Client: The target is a DUF2188 domain-containing protein from Bacillaceae: MSRMIVTVKRGKKWANILDGNYRSSSTHLTQQDAIEVAKNRAQQKGYEHVIYRKDGTIREVNKYLPLTIQK

The starting antibody Fv, numbered sequentially along each chain, is: VH: EVQLVQSGAEVKKPGESLKISCKGSGYSFTDYYIGWVRQMPGKGLEWMGVINLGDSETRYSPSFQGQVTISADKSISTAYLQWSSLKASDTAMYYCAREGDEDDESDGYGDTLVWGKGTTVTVSS VL: QSVLTQPPSASGTPGQRVTISCSGSSSNIGEISIYWYQQLPGTAPKLFIYRNDNRPSGVPDRFSGSKSGTSASLAISGLRSEDEADYYCAALDVATISRVFGTGTKVTVL

Structure prediction before any mutation:
């Protein structure tokens, strides 16, 4: 199963959005704070994490294995 | 059973106003979205916009911003699509669709998506 | 707003495999989740594929979705007469919270 969480600028803040949802799962003042939260969630669930720049281009794509696989 | 019941077919003249409705039934009120989709005769699907029934937050496609008004009455689980002055080019089928957000634990996105049967709008002299 | 381009038509005989492409005019389609809808004549669209390659309950497994870096595809294996319909891809633009539909493909079963 390939699920994705996206970090993107929305207005003056940065939002983390689970793929397919309209609502943000979380919002943050800085991209770095948004990335940290989304990364932790992506690592836990084995999501792909797509990070956008302010201009809407892709900055980074990270793929993770779920933590449960490591045990 | 979850259903979206759309208002009946409309035959109008250019310049008239119109408000069509999409009423949800058969489900408990939750945070859902109602989206509107236009399909002109013989043409493809066009997403028009979406409204959150809980807080009335709306988003429009750039192509439809300022062309229509999306609204809702959450007390009766009804969304509306409204024109202040119809044009012949508004002749189309209009669908509403209910959308829900997914959470981490659910792979039920396809089960939360429900479409109305559509409202035919004909605008002619 | 992005445009998702599909071939206007595709055809096959019963039992054949038909594929339908979906490409963005300027987007990173490989990093955007793609949805596929079937629309039978005179009916509302029905979701057949969500998040690139997932099928809702009740959609036959002969329908499959896939993506490469520049395009997405819907494949229909074992084509049947009831598959004759219009097919649309769609995407969510997460930056603007808007959806876009592809241009649509009419599948004809010969």
């Amino acid at each position: 199963m390939s699920r994705m969480i996206v970090t993107v600028k929305r207005g003056k803040k940065w939002a983390n959005i689970l793929d397919g949802n309209y609502r943000s799962s979380s919002t943050h003042l800085t991209q770095q704070d948004a990335i940290e939260v989304a990364k932790n969630r992506a690592q836990q669930k084995g999501y792909e994490h797509v990070i956008y720049r302010k201009d809407g281009t892709i900055r980074e794509v990270n793929k993770y294995l779920p933590l449960t696989i490591q045990k | 059973e979850v259903q979206l019941v759309q208002s009946g077919a409309e035959v109008k003249k250019p310049g008239e106003s119109l408000k069509i409705s999409c009423k949800g039934s058969g489900y408990s009120f939750t945070d859902y979205y109602i989206g509107w989709v236009r399909q002109m005769p013989g043409k493809g699907l066009e997403w028009m916009g979406v409204i959150n029934l809980g807080d009335s937050e709306t988003r429009y496609s750039p192509s439809f911003q300022g062309q229509v008004t999306i609204s809702a009455d959450k007390s009766i689980s009804t969304a509306y699509l409204q024109w202040s002055s119809l044009k012949a080019s508004d002749t189309a089928m209009y669908y509403c669709a209910r959308e829900g957000d997914e959470d981490d634990e659910s792979d039920g996105y396809g089960d939360t998506l429900v479409w109305g049967k559509g409202t035919t709008v004909t605008v002619s002299s | 707003q992005s445009v998702l381009t599909q071939p206007p038509s595709a055809s096959g005989t019963p039992g054949q495999r038909v594929t339908i492409s979906c490409s963005g005019s300027s987007s990173n389609i490989g990093e955007i989740s793609i949805y596929w809808y079937q629309q039978l004549p005179g009916t509302a669209p029905k979701l057949f594929i969500y998040r690139n390659d997932n099928r809702p309950s009740g959609v036959p497994d002969r329908f499959s979705g896939s993506k490469s870096g520049t395009s997405a595809s819907l494949a229909i294996s074992g084509l049947r007469s009831e598959d004759e319909a219009d097919y649309y891809c769609a995407a969510l633009d997460v930056a603007t919270i808007s959806r876009v539909f592809g241009t649509g493909t009419k599948v004809t079963v010969l």

Consultant: All structures and binding outcomes here are computed predictions, not measurements.

Client: Does VH Glu99Pro + VL Ser33Gly + VL Leu92Gln make the binder stickier?

Consultant: The starting design has no reliable pose, so its contacts are unknown. The prediction is less sticky, and this design's placement is too uncertain to say why.

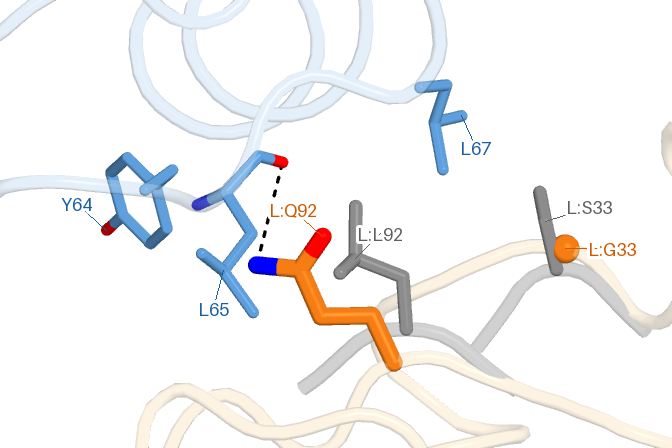
VL Leu92Gln and Ser33Gly near target Tyr64, Leu65 and Leu67, with the old binder overlaid on the new pose (old side chains gray, new orange, target blue). Only one of the repeated predictions is pictured each time, with dashes for its possible hydrogen bonds; the text goes by what most predictions agree on, which may be fewer bonds.

Client: Is VH Tyr33Arg + VH Asp101Glu + VL Ser33Phe + VL Arg99Tyr an improvement on that unplaced baseline?

Consultant: No, a predicted step backward, again without a dependable pose to explain it.

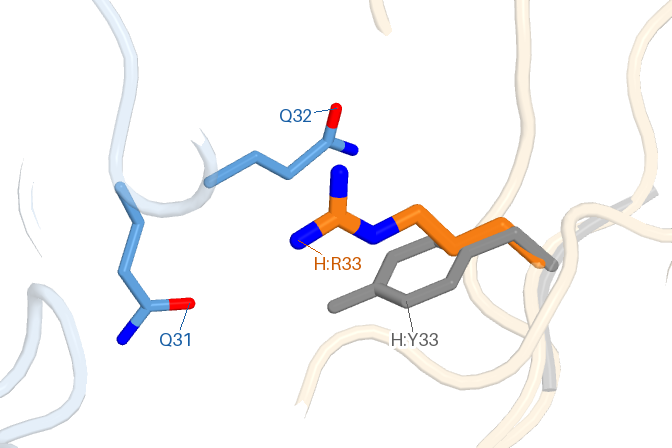
VH Tyr33Arg near target Gln31 and Gln32, with the old binder overlaid on the new pose.

Client: From the same start, does VH Asn52Leu + VH Asp101Glu + VL Tyr35Phe weaken or strengthen the grip?

Consultant: Neither, the predicted grip is essentially unchanged. VH Leu52 rests against target Tyr22 and Arg23, VL Phe35 meets target Gly20, and VH Glu101 finds no lasting partner. The baseline stays.

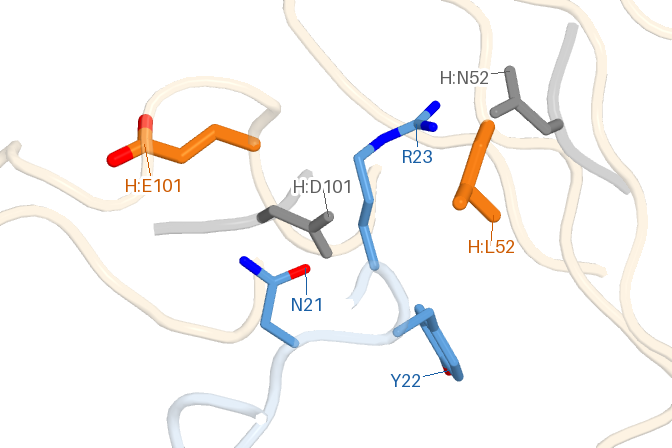
VH Asp101Glu and Asn52Leu with target Asn21, Tyr22 and Arg23.

Client: Does VH Asp104Glu + VL Val94Ile, in CDR-H3 and CDR-L3 of the start, hold the target more firmly?

Consultant: Yes, more firmly in the prediction, and this becomes the baseline. VH Glu104 forms a salt bridge with the target's helical Arg41 and a hydrogen bond to its Tyr47. VL Ile94 lies against target strand residues Val6 and Val8. Each gains a carbon, which may help it reach suitable partners, though their contributions cannot be separated.

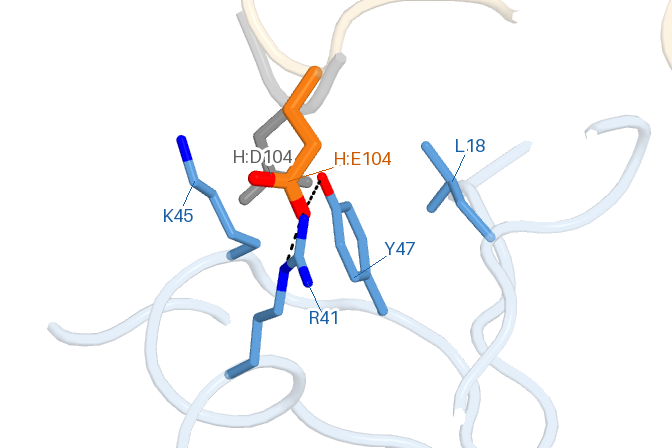
VH Asp104Glu with target Leu18, Arg41, Lys45 and Tyr47.

Client: Those same contacts are at stake in VH Glu104Met + VL Ile94Glu. Is that stickier?

Consultant: No, it is predicted to be less sticky, and the pose becomes uncertain again. Methionine cannot form the salt bridge, and glutamate is a poor partner for valines, so either could be responsible.

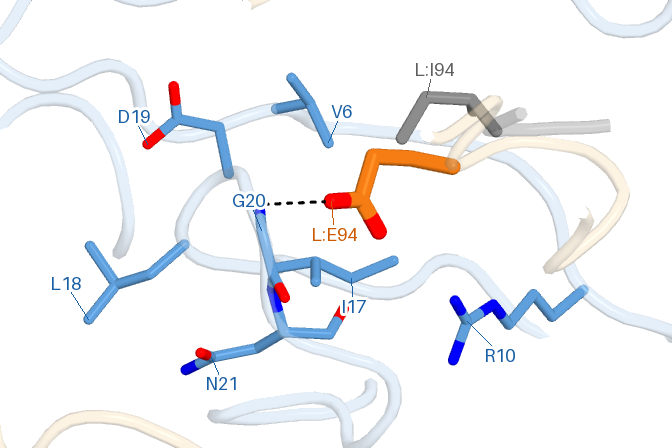
VL Ile94Glu with target residues including Val6, Arg10 and Ile17.

Client: In CDR-L1, VL Gly30 has no regular contact, while VL Glu31 touches target Ile58 and sits near the like-charged target Glu48. Does VL Gly30Glu + VL Glu31Tyr improve things?

Consultant: No, it is predicted to be roughly equal, so the baseline stays. VL Tyr31 covers target Val50, Ile58 and Val61, and VL Glu30 grazes target Met4. However, VH Asp101 loses its bonds to target Tyr22 and Arg23, perhaps offsetting the hydrophobic gain.

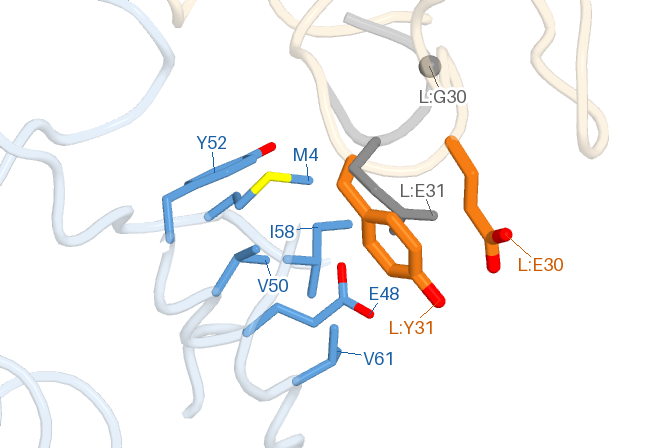
VL Glu31Tyr and Gly30Glu with target Met4, Glu48, Val50, Ile58 and Val61.

Client: What does VH Asp103Pro + VH Glu105Asp + VL Gly30Glu + VL Ile32Leu do to the grip?

Consultant: Beforehand, VH Asp103 brushes target Arg3, VH Glu105 brushes target Lys45, VL Gly30 is unengaged, and VL Ile32 skims target Met4, Asp19 and Tyr52. The predicted grip strengthens, and all four carry forward. VH Pro103 makes a backbone hydrogen bond to target Arg3, and VH Asp105 a salt bridge with target Lys45. The two VL residues touch little, so CDR-H3 is the likelier source, perhaps with proline steadying the loop.

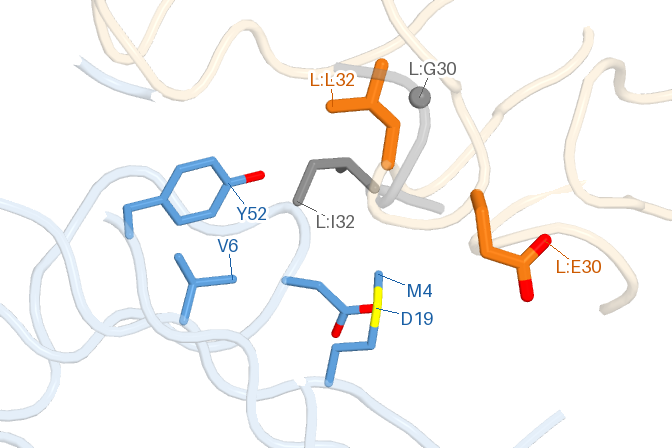
VL Ile32Leu and Gly30Glu with target Met4, Val6, Asp19 and Tyr52.

Client: VL Glu31 now touches target Ile58 and Val61, still near Glu48, and VL Ile97 touches target Arg10 and Tyr22. Does VL Glu31Tyr + VL Ile97Asp bind more firmly?

Consultant: Yes, far more firmly by prediction, giving a new baseline. VL Tyr31 removes the charge repulsion and spreads over target Met4, Val50, Ile58 and Val61. VL Asp97 forms a salt bridge with target Arg10. Since the tyrosine brought no net gain earlier, the aspartate or the altered surroundings probably matter.

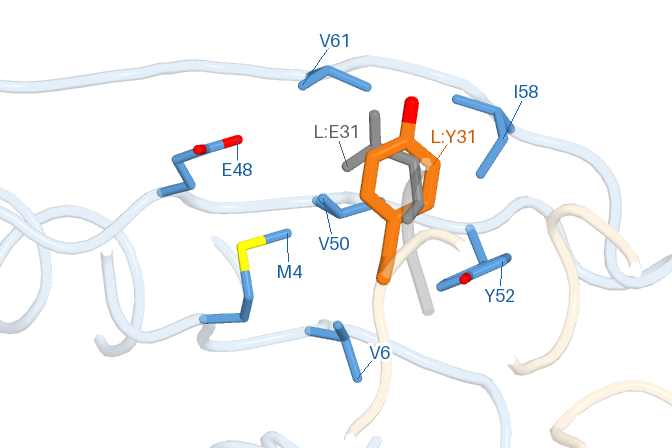
VL Glu31Tyr with target Met4, Glu48, Val50, Ile58 and Val61.

Client: VH Glu104 bonds to target Arg3, Arg41 and Tyr47 and touches Leu18, while VL Ser27 just reaches target Tyr52. Is VH Glu104Tyr + VL Ser27Gly stickier?

Consultant: No, less sticky in the model. Neither new residue keeps a stable contact. Together with the methionine design, this suggests VH position 104 needs a negative charge able to reach target Arg41.

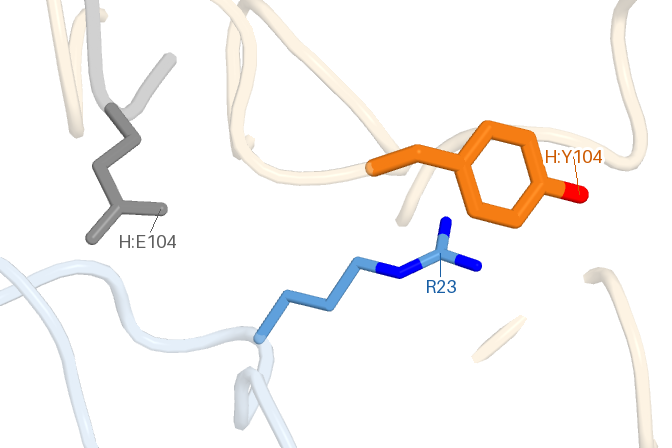
VH Glu104Tyr near target Arg23, with the old binder overlaid on the new pose.

Client: Would VH Ser106Gly + VL Ser26Tyr + VL Ser33Asp + VL Asn52Gly be an improvement?

Consultant: VH Ser106 is unengaged, VL Ser26 makes a backbone hydrogen bond to target Tyr52, VL Ser33 touches target Asp19, and VL Asn52 grazes target Met1. The prediction is a step backward. VL Tyr26 keeps its bond and adds target Ile58, but neither glycine engages, and VL Asp33 sits against target Asp19. That repulsion is a plausible cause.

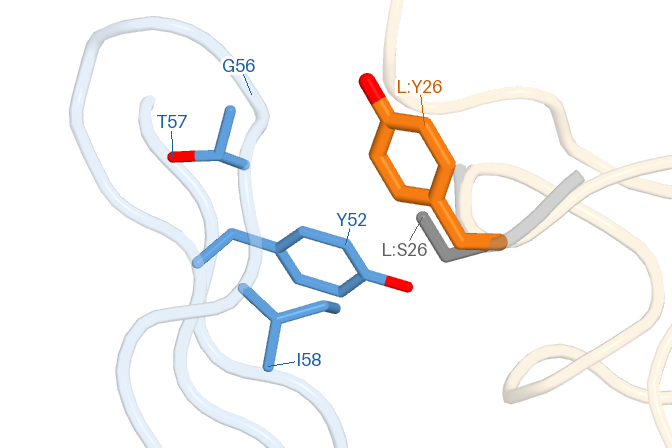
VL Ser26Tyr with target Tyr52, Gly56, Thr57 and Ile58.

Client: With VL Ser33 on target Asp19 and VL Ile94 on target Val8 and Tyr52, how does VL Ser33Asn + VL Ile94Val affect the grip?

Consultant: It weakens the predicted grip. VL Asn33 gains a hydrogen bond to the target's Asp19 backbone, and VL Val94 keeps both partners and adds target Gly56. The contacts don't explain the loss, though valine may fill the space less well.

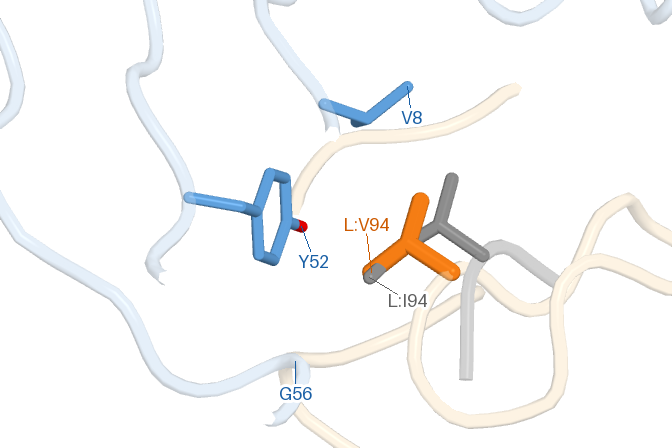
VL Ile94Val with target Val8, Tyr52 and Gly56.

Client: VH Ser28Thr + VH Glu57Asp + VH Gly100His changes three CDR residues with no consistent target contact. Is the hold firmer?

Consultant: Yes, it is computed to be firmer, and this becomes the baseline. Only VH His100 reaches the target, brushing Asn21. That hardly explains the gain, which might come indirectly from loop shape.

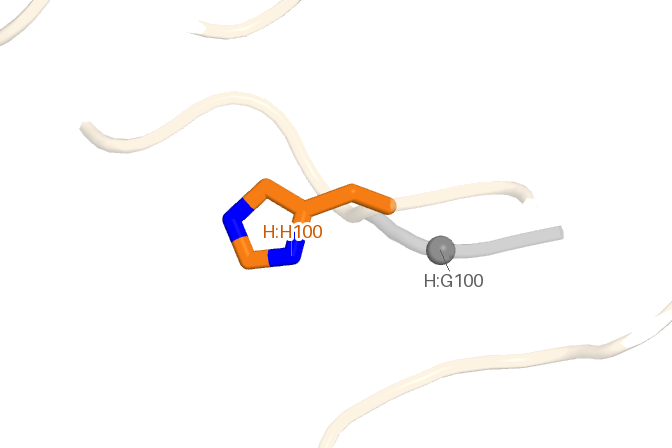
VH Gly100His, with no target residue close enough to be drawn.

Client: VH Asn52 lightly touches target Arg23, and VL Ser98 target Tyr22. Does VH Asn52Ser + VL Ser98Ile make it stickier?

Consultant: No, it is expected to be less sticky. VH Ser52 still grazes target Arg23, but VL Ile98 loses contact. VH Tyr33 leaves target Arg23 and VH Arg59 leaves target Arg10, while new bonds form to target Tyr22. That rearrangement may be a poor trade.

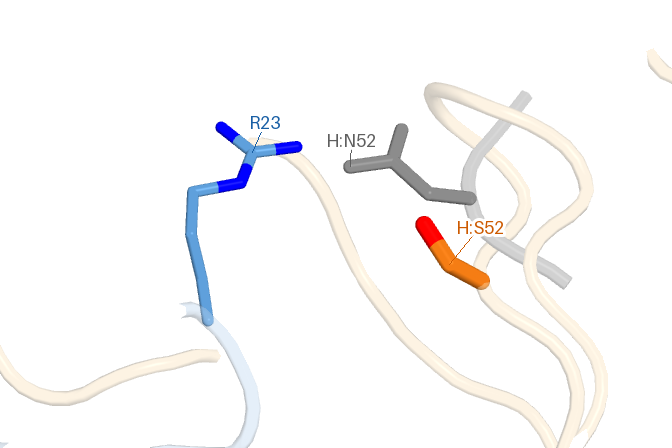
VH Asn52Ser with target Arg23.

Client: Is VH Leu53Ala + VH Asp101Glu + VL Ile94Val + VL Ser98Ile an improvement?

Consultant: VH Leu53 is unengaged, and VH Asp101 touches target Asn21 and forms a salt bridge with Arg23. VL Ile94 meets target Val8 and Tyr52, and VL Ser98 grazes target Tyr22. This is a predicted step backward. VL Val94 keeps its partners, and VH Ala53 and VL Ile98 have none. VH Glu101 loses the salt bridge, a possible cause, suggesting that length matters as well as charge.

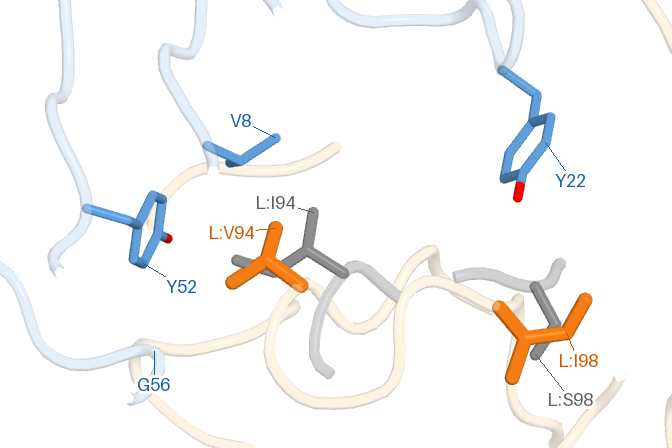
VL Ile94Val and Ser98Ile with target Val8, Tyr22, Tyr52 and Gly56.

Client: Does VH Arg59Ile + VL Leu92Phe + VL Asp97Asn tighten or loosen the grip?

Consultant: VH Arg59 touches target Tyr22 and the like-charged Arg10, VL Leu92 touches target Ile17 and Tyr22, and VL Asp97 bonds to target Arg10 and Tyr22. The modelled grip loosens. VH Ile59 keeps only target Tyr22, VL Phe92 disengages, and VL Asn97 offers target Arg10 only a neutral hydrogen bond. The VH Asp101 salt bridge also goes. These losses probably outweigh the relief from repulsion.

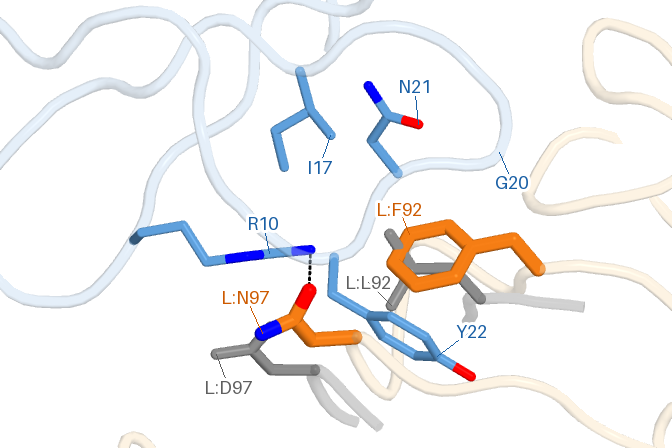
VL Leu92Phe and Asp97Asn with target Arg10, Ile17 and Tyr22.

Client: With VH Asn52 grazing target Arg23 and VH Leu53 unengaged, does VH Asn52Ser + VH Leu53Ala bind more firmly?

Consultant: No, less firmly in the prediction. VH Ser52 hydrogen-bonds to target Arg23, and VH Ala53 stays clear. However, VH Asp101 loses its salt bridge to that arginine and VH Arg59 leaves target Arg10 and Tyr22, which may cost more than the new bond gains.

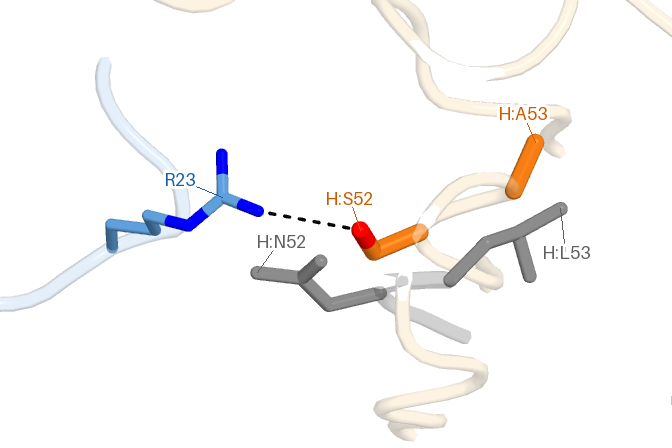
VH Asn52Ser and Leu53Ala with target Arg23.

Client: Is VH Pro103Ala + VL Ser26His + VL Ser27Arg + VL Arg51Gln stickier?

Consultant: VH Pro103 and VL Ser26 make backbone hydrogen bonds to target Arg3 and Tyr52 respectively. VL Ser27 brushes target Tyr52, and VL Arg51 lies against target Asp19 and the like-charged Arg3. The prediction is far less sticky. VH Ala103 keeps its bond and VL Arg27 bonds to the target's Gly56 backbone, but VL His26 disengages and VL Gln51 scarcely reaches its partners. The VH Asp101 salt bridge disappears too, so several losses probably add up.

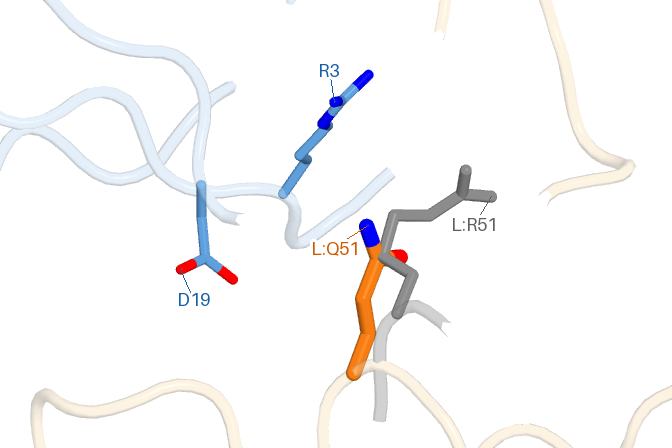
VL Arg51Gln with target Arg3 and Asp19.

Client: Which design is best overall, and what does this target want?

Consultant: The best is the baseline that adds VH Ser28Thr + VH Glu57Asp + VH Gly100His. It also carries VH Asp103Pro + Asp104Glu + Glu105Asp and VL Gly30Glu + Glu31Tyr + Ile32Leu + Val94Ile + Ile97Asp. It has a confident pose and is predicted to bind far better than the start.

Its sequence is: VH: EVQLVQSGAEVKKPGESLKISCKGSGYTFTDYYIGWVRQMPGKGLEWMGVINLGDSDTRYSPSFQGQVTISADKSISTAYLQWSSLKASDTAMYYCAREHDEPEDSDGYGDTLVWGKGTTVTVSS VL: QSVLTQPPSASGTPGQRVTISCSGSSSNIEYLSIYWYQQLPGTAPKLFIYRNDNRPSGVPDRFSGSKSGTSASLAISGLRSEDEADYYCAALDIATDSRVFGTGTKVTVL

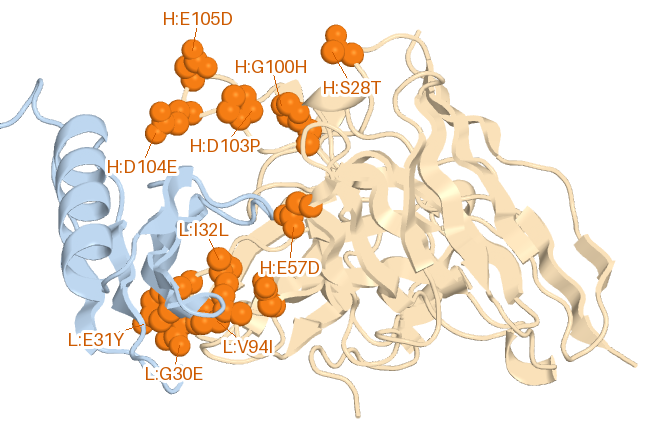
The whole final complex, target pale blue and binder pale orange, with side chains that differ from the start as orange spheres.

Consultant: The predictions favor acidic side chains of suitable length facing the target's arginines: VH Glu104 for Arg41, VH Asp101 for Arg23 and VL Asp97 for Arg10. They favor hydrophobic cover of its strands: VL Tyr31 on Val50, Ile58 and Val61, VL Leu32 on Val6, VL Ile94 on Val8 and Tyr52, and VL Leu92 on Ile17. Target Tyr22 nestles against VH Tyr33, Trp47, Val50 and Arg59, while backbone bonds from VH Pro103 and VL Ser26 hold target Arg3 and Tyr52.

They disfavor neutralizing VH Glu104 or VL Asp97, lengthening VH Asp101, shrinking or charging VL Ile94, and placing an acid beside target Asp19. Every design combines mutations, so these preferences for individual positions remain inferences.